# Antibody Fv variants against a REM-1 domain

The target is the REM-1 domain of a protein kinase C-like protein from Cochliobolus heterostrophus.

Target sequence: KYDTPHLGPRIQLMLTQLEFKLSVEKQYKDGIEKMVRLYQMEGDRKSKQDAEAKRIESNQKIQLLKHSLKRYEDLHVD

Starting Fv, with each chain numbered sequentially: VH: QVQLVQSGAEVKKPGASVKVSCKGSGYTFTGAEIHWVRQAPGQRLEWIGEIDLLIRNIKYNQKFKGRVTLTVDISASTAYMELSSLRSEDTAVYYCARESYTGGLPIWGQGTLVTVSS VL: DVVMTQSPLSLPVTPGEPASISCRSSQSLYRLVTEDQFNWYLQKPGQSPQLLIYGISNRASGVPDRFSGSGSGTDFTLKISRVEAEDVGVYYCMQELHLPYTFGQGTKVEIK

A model of the two together, with the target as the first chain:
Amino acid sequence: KYDTPHLGPRIQLMLTQLEFKLSVEKQYKDGIEKMVRLYQMEGDRKSKQDAEAKRIESNQKIQLLKHSLKRYEDLHVD
Amino acid sequence: QVQLVQSGAEVKKPGASVKVSCKGSGYTFTGAEIHWVRQAPGQRLEWIGEIDLLIRNIKYNQKFKGRVTLTVDISASTAYMELSSLRSEDTAVYYCARESYTGGLPIWGQGTLVTVSS
Amino acid sequence: DVVMTQSPLSLPVTPGEPASISCRSSQSLYRLVTEDQFNWYLQKPGQSPQLLIYGISNRASGVPDRFSGSGSGTDFTLKISRVEAEDVGVYYCMQELHLPYTFGQGTKVEIK
């Protein structure tokens, strides 16, 4: 918990920005997951492989965003 | 401290519905992923579904699709799982669990025993 | 559904000795795995499950360093370097890559 009031608003701004980015990336990942299932049902191996690669990239971005959120959350005063 | 406190045990007849509540405290509720997991006597843990409050998305285990509804009351910081058309094999302890930013499900409610008997 | 198969299902141990639990998935988790998609839980008698290992090998907060996880693809292992009396309970592996998310059968660890 920080005793310096000028840091609180900056930390809150970063939390808000990171949460927005996480929301966008999670929605993107959910869309990719639906496409993977559809391509698998259609037997379209190439499109499924391409979608799965993007799923991996998106999930990696999500993990980085979560790591950053955890660090800033530990600094923030409720 | 982050906590999840669930509603008390329930006894139901076949064909009825049950609604289990999961009240959160000690964290910002609106960014949580809340998962529901059950455990029948002597059986493995079984994932029911999740509600992602950040993006307002719900995922269900297809086994329960049509019988389970996940909802949330944000003002009360409470998630709910409703299971309808109960059968004796739905007798189980029902858990809510919360994802954190570190991975896995580190925070679990205490469990709610639901007994379905005639 | 991805079937998670644990071995052994029952594991009596002597305190101070090592223990090892295997978990196999019916589909490869390797090419899609990130840190949050394969986890281990311990359910002590009369308690809710508690997270031990997330992301294959990362210990959750407060978990002693005698617990370690490893694996890739379809084969994953939880090791306890020296079992203590407080480690009794049922251990579950879980995958969160393919819907529906699924758990293994559980491995009951007991002091013999």
């Amino acid at each position: 918990k920080y005793d310096t009031p000028h840091l609180g608003p900056r930390i809150q701004l970063m939390l808000t920005q990171l949460e927005f980015k996480l929301s966008v990336e999670k929605q993107y990942k959910d869309g990719i997951e639906k496409m993977v299932r559809l391509y698998q049902m259609e037997g379209d191996r190439k499109s499924k492989q391409d979608a799965e690669a993007k799923r991996i990239e998106s999930n990696q971005k999500i993990q980085l965003l979560k790591h950053s959120l955890k660090r800033y959350e530990d600094l923030h005063v409720d | 401290q982050v906590q999840l406190v669930q509603s008390g045990a329930e006894v139901k007849k076949p064909g009825a519905s049950v609604k289990v509540s999961c009240k959160g405290s000690g964290y910002t509720f609106t960014g949580a992923e809340i998962h529901w997991v059950r455990q029948a006597p002597g059986q493995r843990l079984e994932w029911i579904g999740e509600i992602d409050l950040l993006i307002r998305n719900i995922k269900y285990n297809q086994k329960f699709k049509g019988r389970v509804t996940l909802t949330v009351d944000i003002s009360a910081s409470t998630a709910y799982m409703e299971l309808s058309s109960l059968r004796s094999e739905d007798t189980a302890v029902y858990y809510c669990a919360r994802e954190s930013y570190t991975g896995g499900l580190p925070i679990w409610g205490q469990g709610t025993l639901v007994t379905v008997s005639s | 559904d991805v079937v998670m198969t644990q071995s052994p299902l029952s594991l009596p141990v002597t305190p101070g000795e090592p223990a090892s639990i295997s978990c196999r998935s019916s589909q490869s988790l390797y090419r899609l795995v990130t840190e949050d998609q394969f986890n281990w839980y311990l359910q002590k008698p009369g308690q809710s499950p508690q997270l031990l290992i997330y992301g294959i090998s990362n210990r959750a907060s407060g978990v002693p360093d005698r617990f370690s996880g490893s694996g890739s693809g379809t084969d994953f292992t939880l090791k306890i370097s020296r079992v203590e009396a407080e480690d009794v309970g049922v251990y579950y592996c879980m995958q969160e890559l393919h819907l529906p998310y699924t758990f293994g059968q559980g491995t009951k660890v007991e002091i013999k």

All structures and binding effects are computed, not measured.

## The heavy loops and light CDR-L1

The first design, heavy L54Q, is predicted to bind more loosely than the starting baseline. In CDR-H2, Leu54 rests against target Leu22 and Ser23. Glutamine keeps those contacts and adds hydrogen bonds to target Lys26 and the Glu19 backbone, while heavy Thr102 leaves target Lys70. The new bonds may not repay the cost of removing water from an amide. Leucine stays.

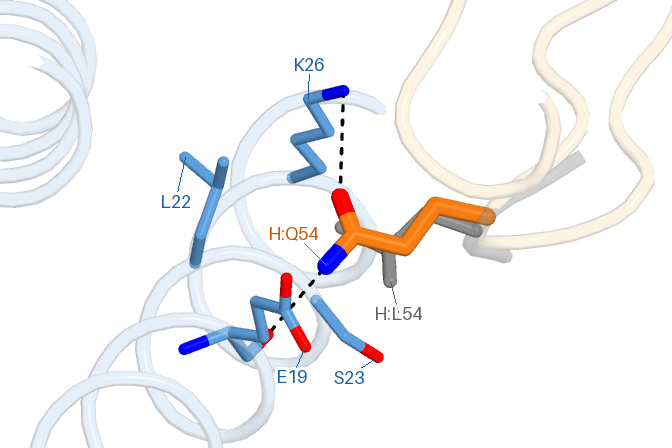
Heavy L54Q, with the old side chain in gray, the new one in orange, and target Glu19, Leu22, Ser23 and Lys26 in blue. In every panel, a dashed line is a polar contact in that particular model; some don't hold up in repeat predictions, and the text doesn't count them.

Should heavy G31R + light V33G be made, predicted recognition is essentially unaltered. Neither original residue has a steady target contact. Heavy Arg31 forms salt bridges with target Glu19 and Glu73, and the light Gly33 backbone hydrogen-bonds to target Asn59. The binder also shifts and loses the bridge from heavy Lys59 to target Glu33, so gains and losses may cancel. The pair is set aside.

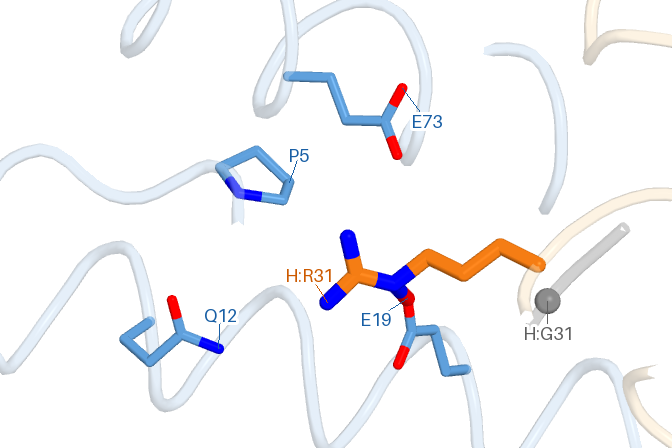
Heavy G31R with target Pro5, Gln12, Glu19 and Glu73.

Heavy N57K + light V33G is expected to leave the binder holding the target more tightly. At heavy position 57, a hydrogen bond to target Asp30 becomes a salt bridge with added packing. Light Gly33 again bonds to target Asn59, and the binder again shifts. Charge pairing and a more flexible CDR-L1 are both plausible causes, which this design cannot separate. Both replacements enter the baseline.

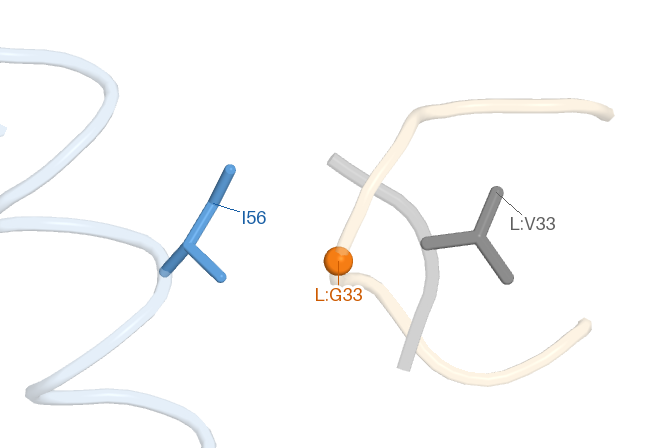
Light V33G with target Ile56.

Heavy A32H is predicted to bind more tightly than that baseline. Alanine makes no lasting contact from CDR-H1, whereas histidine reaches far enough to hydrogen-bond to target Glu73. Heavy Thr28 gives up its bond to the same glutamate, and heavy Tyr27 leaves target His76. Histidine may simply be the better placed partner for the carboxylate, and it is carried forward.

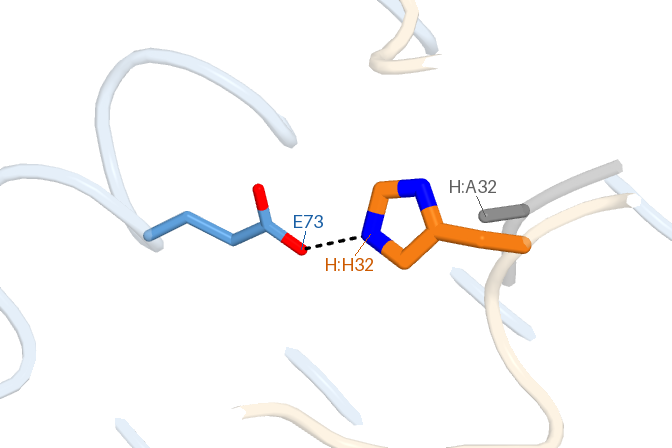
Heavy A32H with target Glu73.

With heavy G31R + light E96S, modelled recognition continues much as before. Heavy Gly31 only grazes target Glu19, while arginine forms a salt bridge with it and lies against target Leu15. Light position 96 has no steady target contact in either form. Elsewhere, light Arg31 loses its bridge to target Glu33 and light Glu35 its bond to target Asn59, perhaps offsetting the gain. Neither replacement is kept.

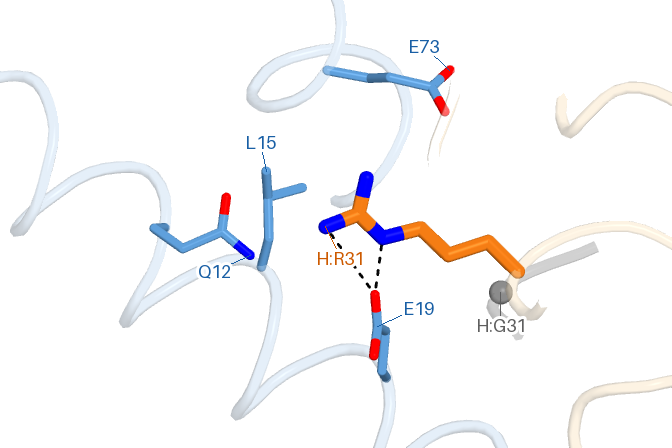
Heavy G31R with target Gln12, Leu15, Glu19 and Glu73.

Light L32P leaves computed binding about as tight. Proline preserves the backbone hydrogen bond to target Arg55 but loses leucine's contact with target Ile56, which suggests that this hydrophobic contact contributes little. The baseline stands.

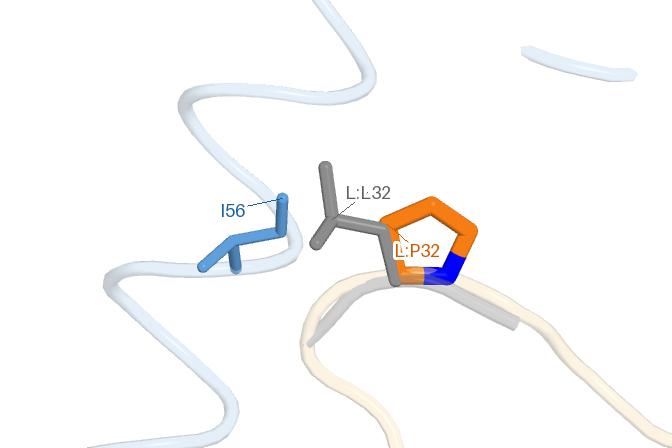
Light L32P with target Ile56.

Heavy T28N is predicted to be practically indistinguishable from the baseline. Threonine only brushes target Glu19, and asparagine hydrogen-bonds to it. Such a bond may be worth little more than the bonds to water it displaces. Threonine stays.

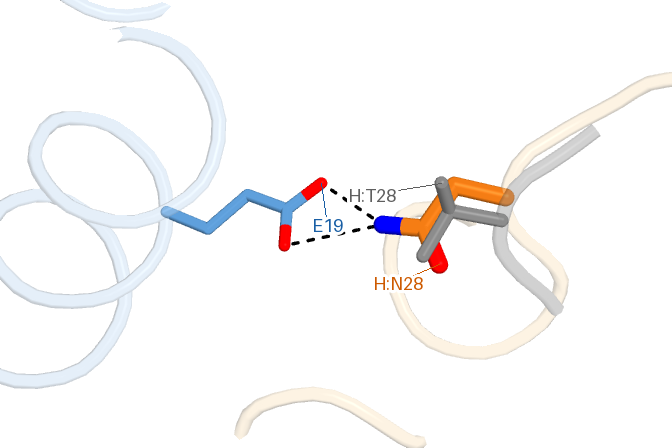
Heavy T28N with target Glu19.

Should heavy K57S be made, recognition is expected to hold steady. The short serine loses both the salt bridge and the packing with target Asp30, while the heavy Leu54 backbone gains a hydrogen bond to target Ser23. The bridge therefore seems dispensable here, although the baseline retains lysine.

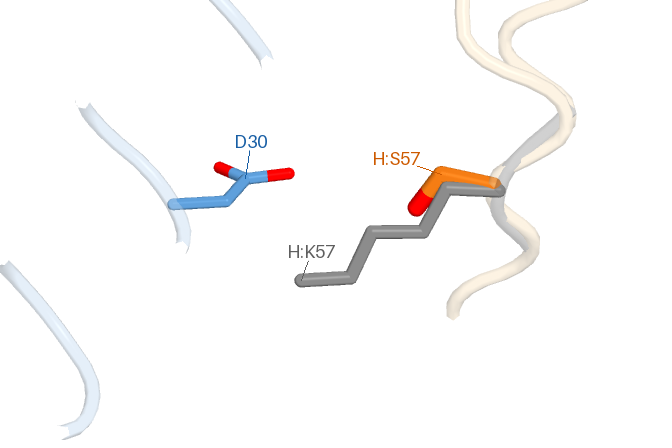
Heavy K57S with target Asp30.

Heavy G31R + light L32P leaves predicted binding slightly tighter. Where glycine hardly reached the target, heavy Arg31 lies against target Leu15 and bridges both Glu19 and Glu73. Light Pro32 again keeps the bond to target Arg55 and gives up Ile56. Proline alone was neutral, as were the earlier arginine pairs. This time arginine arrives without contacts being lost at unchanged positions, which may explain the small gain. Both replacements join the baseline.

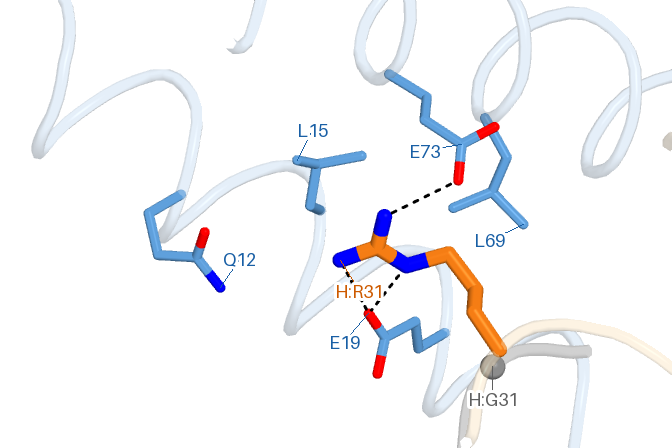
Heavy G31R with target Gln12, Leu15, Glu19, Leu69 and Glu73.

## CDR-H3 and target Glu73

Heavy I55T + heavy Y101E is predicted to bind more loosely than the baseline. Threonine keeps isoleucine's contacts with target Ser23 and Lys26 but loses Gln27. Heavy Tyr101 lies along target Lys66, Leu69 and Lys70; glutamate abandons that packing and brings a negative charge near target Glu73, which also loses its bond to heavy His32. Reduced packing and repulsion could both contribute. Neither replacement is kept.

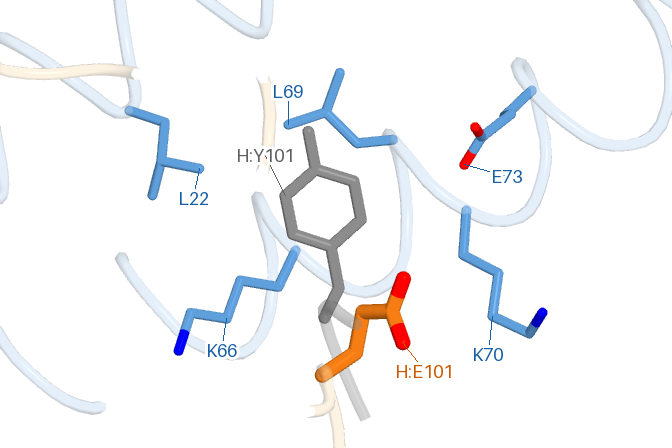
Heavy Y101E with target Leu22, Lys66, Leu69, Lys70 and Glu73.

With heavy P106D, modelled recognition improves slightly. Neither proline nor aspartate makes steady contact with the target, so the effect is presumably indirect, perhaps through the shape of CDR-H3. Heavy Tyr101 takes over from His32 in hydrogen-bonding to target Glu73, and the light Gly33 backbone replaces light Thr34 as a partner of target Arg55. Aspartate enters the baseline.

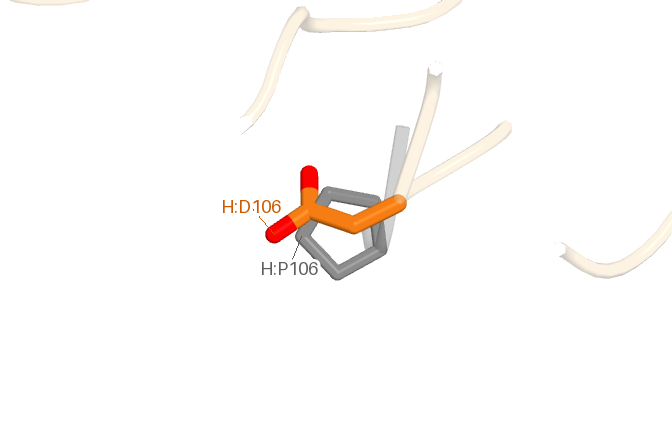
Heavy P106D, with no target residue near enough to be drawn.

## Heavy position 54 and light position 31

Heavy L54I + light R31E is expected to leave the target less tightly bound. Isoleucine still meets target Leu22 but trades Glu19 for Ser23. Light Arg31 bridges target Glu33 and Glu52 while lying against the like-charged Arg55. Glutamate instead pairs with target Arg55 and bonds to Asn59, and the light Pro32 and Gly33 backbones lose their bonds to that arginine. Relieving one repulsion may cost a more valuable network, though the heavy replacement could share the blame. The baseline is unchanged.

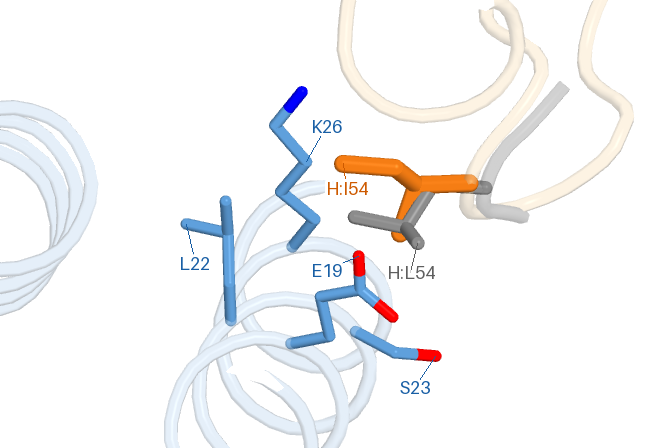
Heavy L54I with target Glu19, Leu22, Ser23 and Lys26.

Heavy L54F + light R31K is predicted to be far looser than the baseline. The bulkier phenylalanine leaves target Glu19 and lies against Leu22, Ser23 and Lys26, while neighbouring heavy Ile55 loses target Ser23. Light Lys31 remains near target Arg55 but makes neither of arginine's salt bridges, so positive charge alone does not preserve them. Either replacement could drive the loss, and both are dropped.

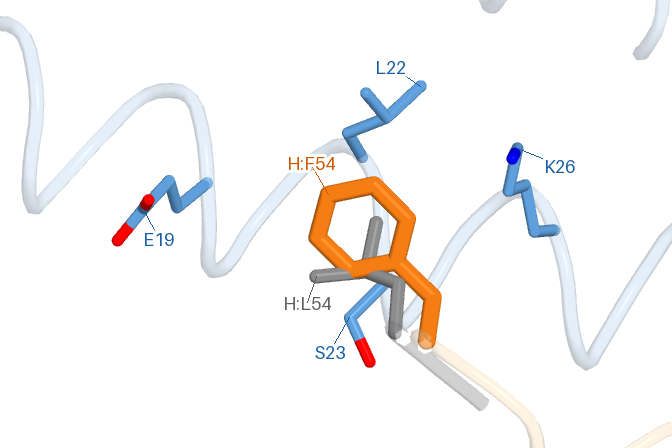
Heavy L54F with target Glu19, Leu22, Ser23 and Lys26.

## Heavy position 101 and the helix beneath it

Should heavy Y101M + light R31Y be made, predicted recognition deteriorates. Methionine still covers target Lys66, Leu69 and Lys70 but loses tyrosine's packing and hydrogen bond with Glu73. Light Tyr31 hydrogen-bonds to target Arg55 and Asn59, yet the salt bridges disappear, as do the CDR-L1 backbone bonds to Arg55. Both sites lose acidic partners, which may account for the result. The baseline stands.

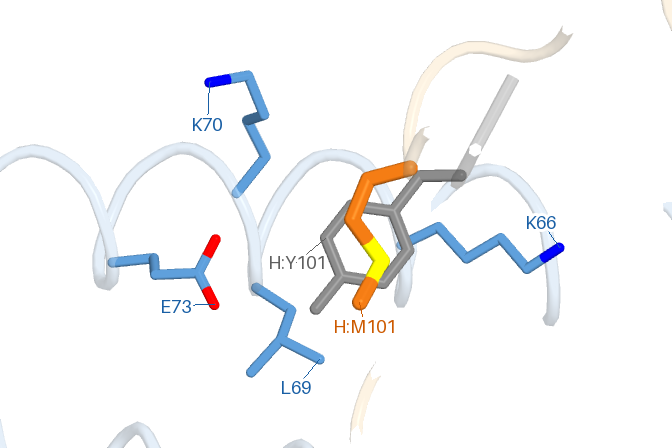
Heavy Y101M with target Lys66, Leu69, Lys70 and Glu73.

Heavy E33D + heavy Y101L leaves computed binding weaker. The shorter aspartate retains the salt bridge to target Lys26. Leucine touches target Leu69 and Lys70 but no longer Lys66 or Glu73. The contacts point toward the missing ring and hydroxyl, although the design does not isolate that cause. Neither replacement is carried forward.

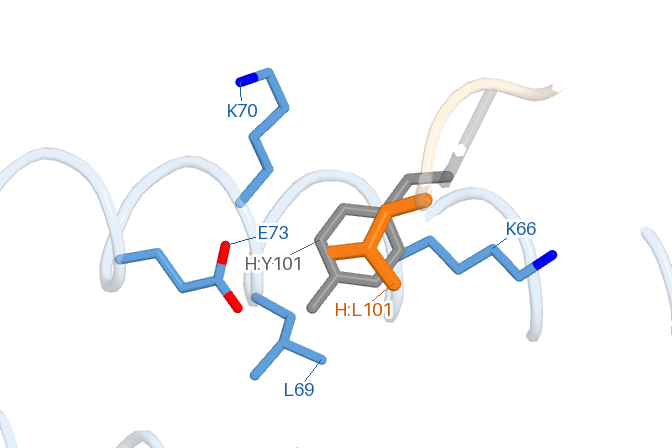
Heavy Y101L with target Lys66, Leu69, Lys70 and Glu73.

Heavy K57Y + heavy Y101W is predicted to bind far more loosely than the baseline. Heavy Tyr57 loses the salt bridge and only skims target Asp30. Tryptophan covers the same target residues as heavy Tyr101 but lacks its hydrogen bond to Glu73, and light Glu35 loses its bonds to target Asn59 and Gln63. Since serine was tolerated at heavy position 57, the lost bridge alone is an unlikely explanation; added bulk at either site may disturb the fit. Both replacements are set aside.

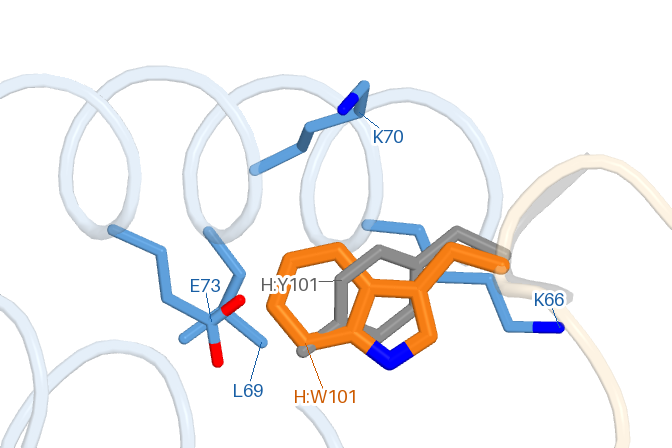
Heavy Y101W with target Lys66, Leu69, Lys70 and Glu73.

## The whole interface

The best design carries heavy G31R + A32H + N57K + P106D and light L32P + V33G, and is predicted to bind far better than the start.

Its sequence: VH: QVQLVQSGAEVKKPGASVKVSCKGSGYTFTRHEIHWVRQAPGQRLEWIGEIDLLIRKIKYNQKFKGRVTLTVDISASTAYMELSSLRSEDTAVYYCARESYTGGLDIWGQGTLVTVSS VL: DVVMTQSPLSLPVTPGEPASISCRSSQSLYRPGTEDQFNWYLQKPGQSPQLLIYGISNRASGVPDRFSGSGSGTDFTLKISRVEAEDVGVYYCMQELHLPYTFGQGTKVEIK

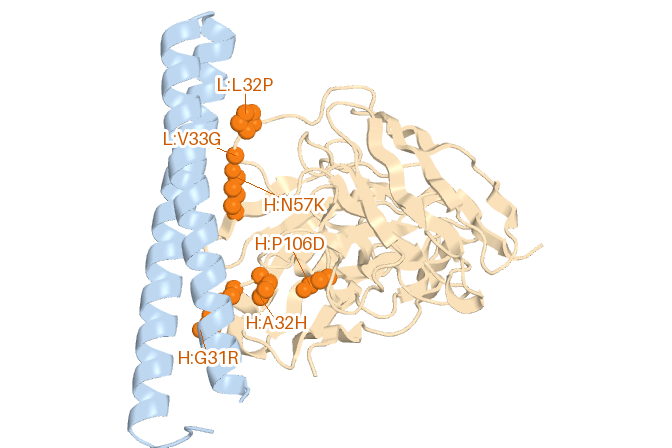
The final complex, with the target in pale blue, the binder in pale orange, and side chains that differ from the start as orange spheres.

The predictions favor a binder that matches the charges along the target's helices. Acidic side chains at heavy positions 33 and 52 pair with target Lys26. Heavy Arg31 bridges target Glu19 and Glu73, and light Arg31 bridges target Glu33 and Glu52. Heavy Lys57 pairs with target Asp30, though serine serves about as well.

For packing, they favor aliphatic heavy Leu54 and Ile55 along target Glu19 to Gln27, and heavy Tyr101 across target Lys66, Leu69 and Lys70, with a hydrogen bond to Glu73. Light Pro32 and Gly33 offer backbone bonds to target Arg55, and light Glu35 bonds to target Asn59 and Gln63. Heavy His32 and Asp106 are also favored, though neither holds a steady target contact in the final model.

The predictions argue against glutamine at heavy position 54. They also disfavor branching or an aromatic ring there, and replacing heavy Tyr101 or light Arg31 even with similar residues, although those cautions rest on paired replacements.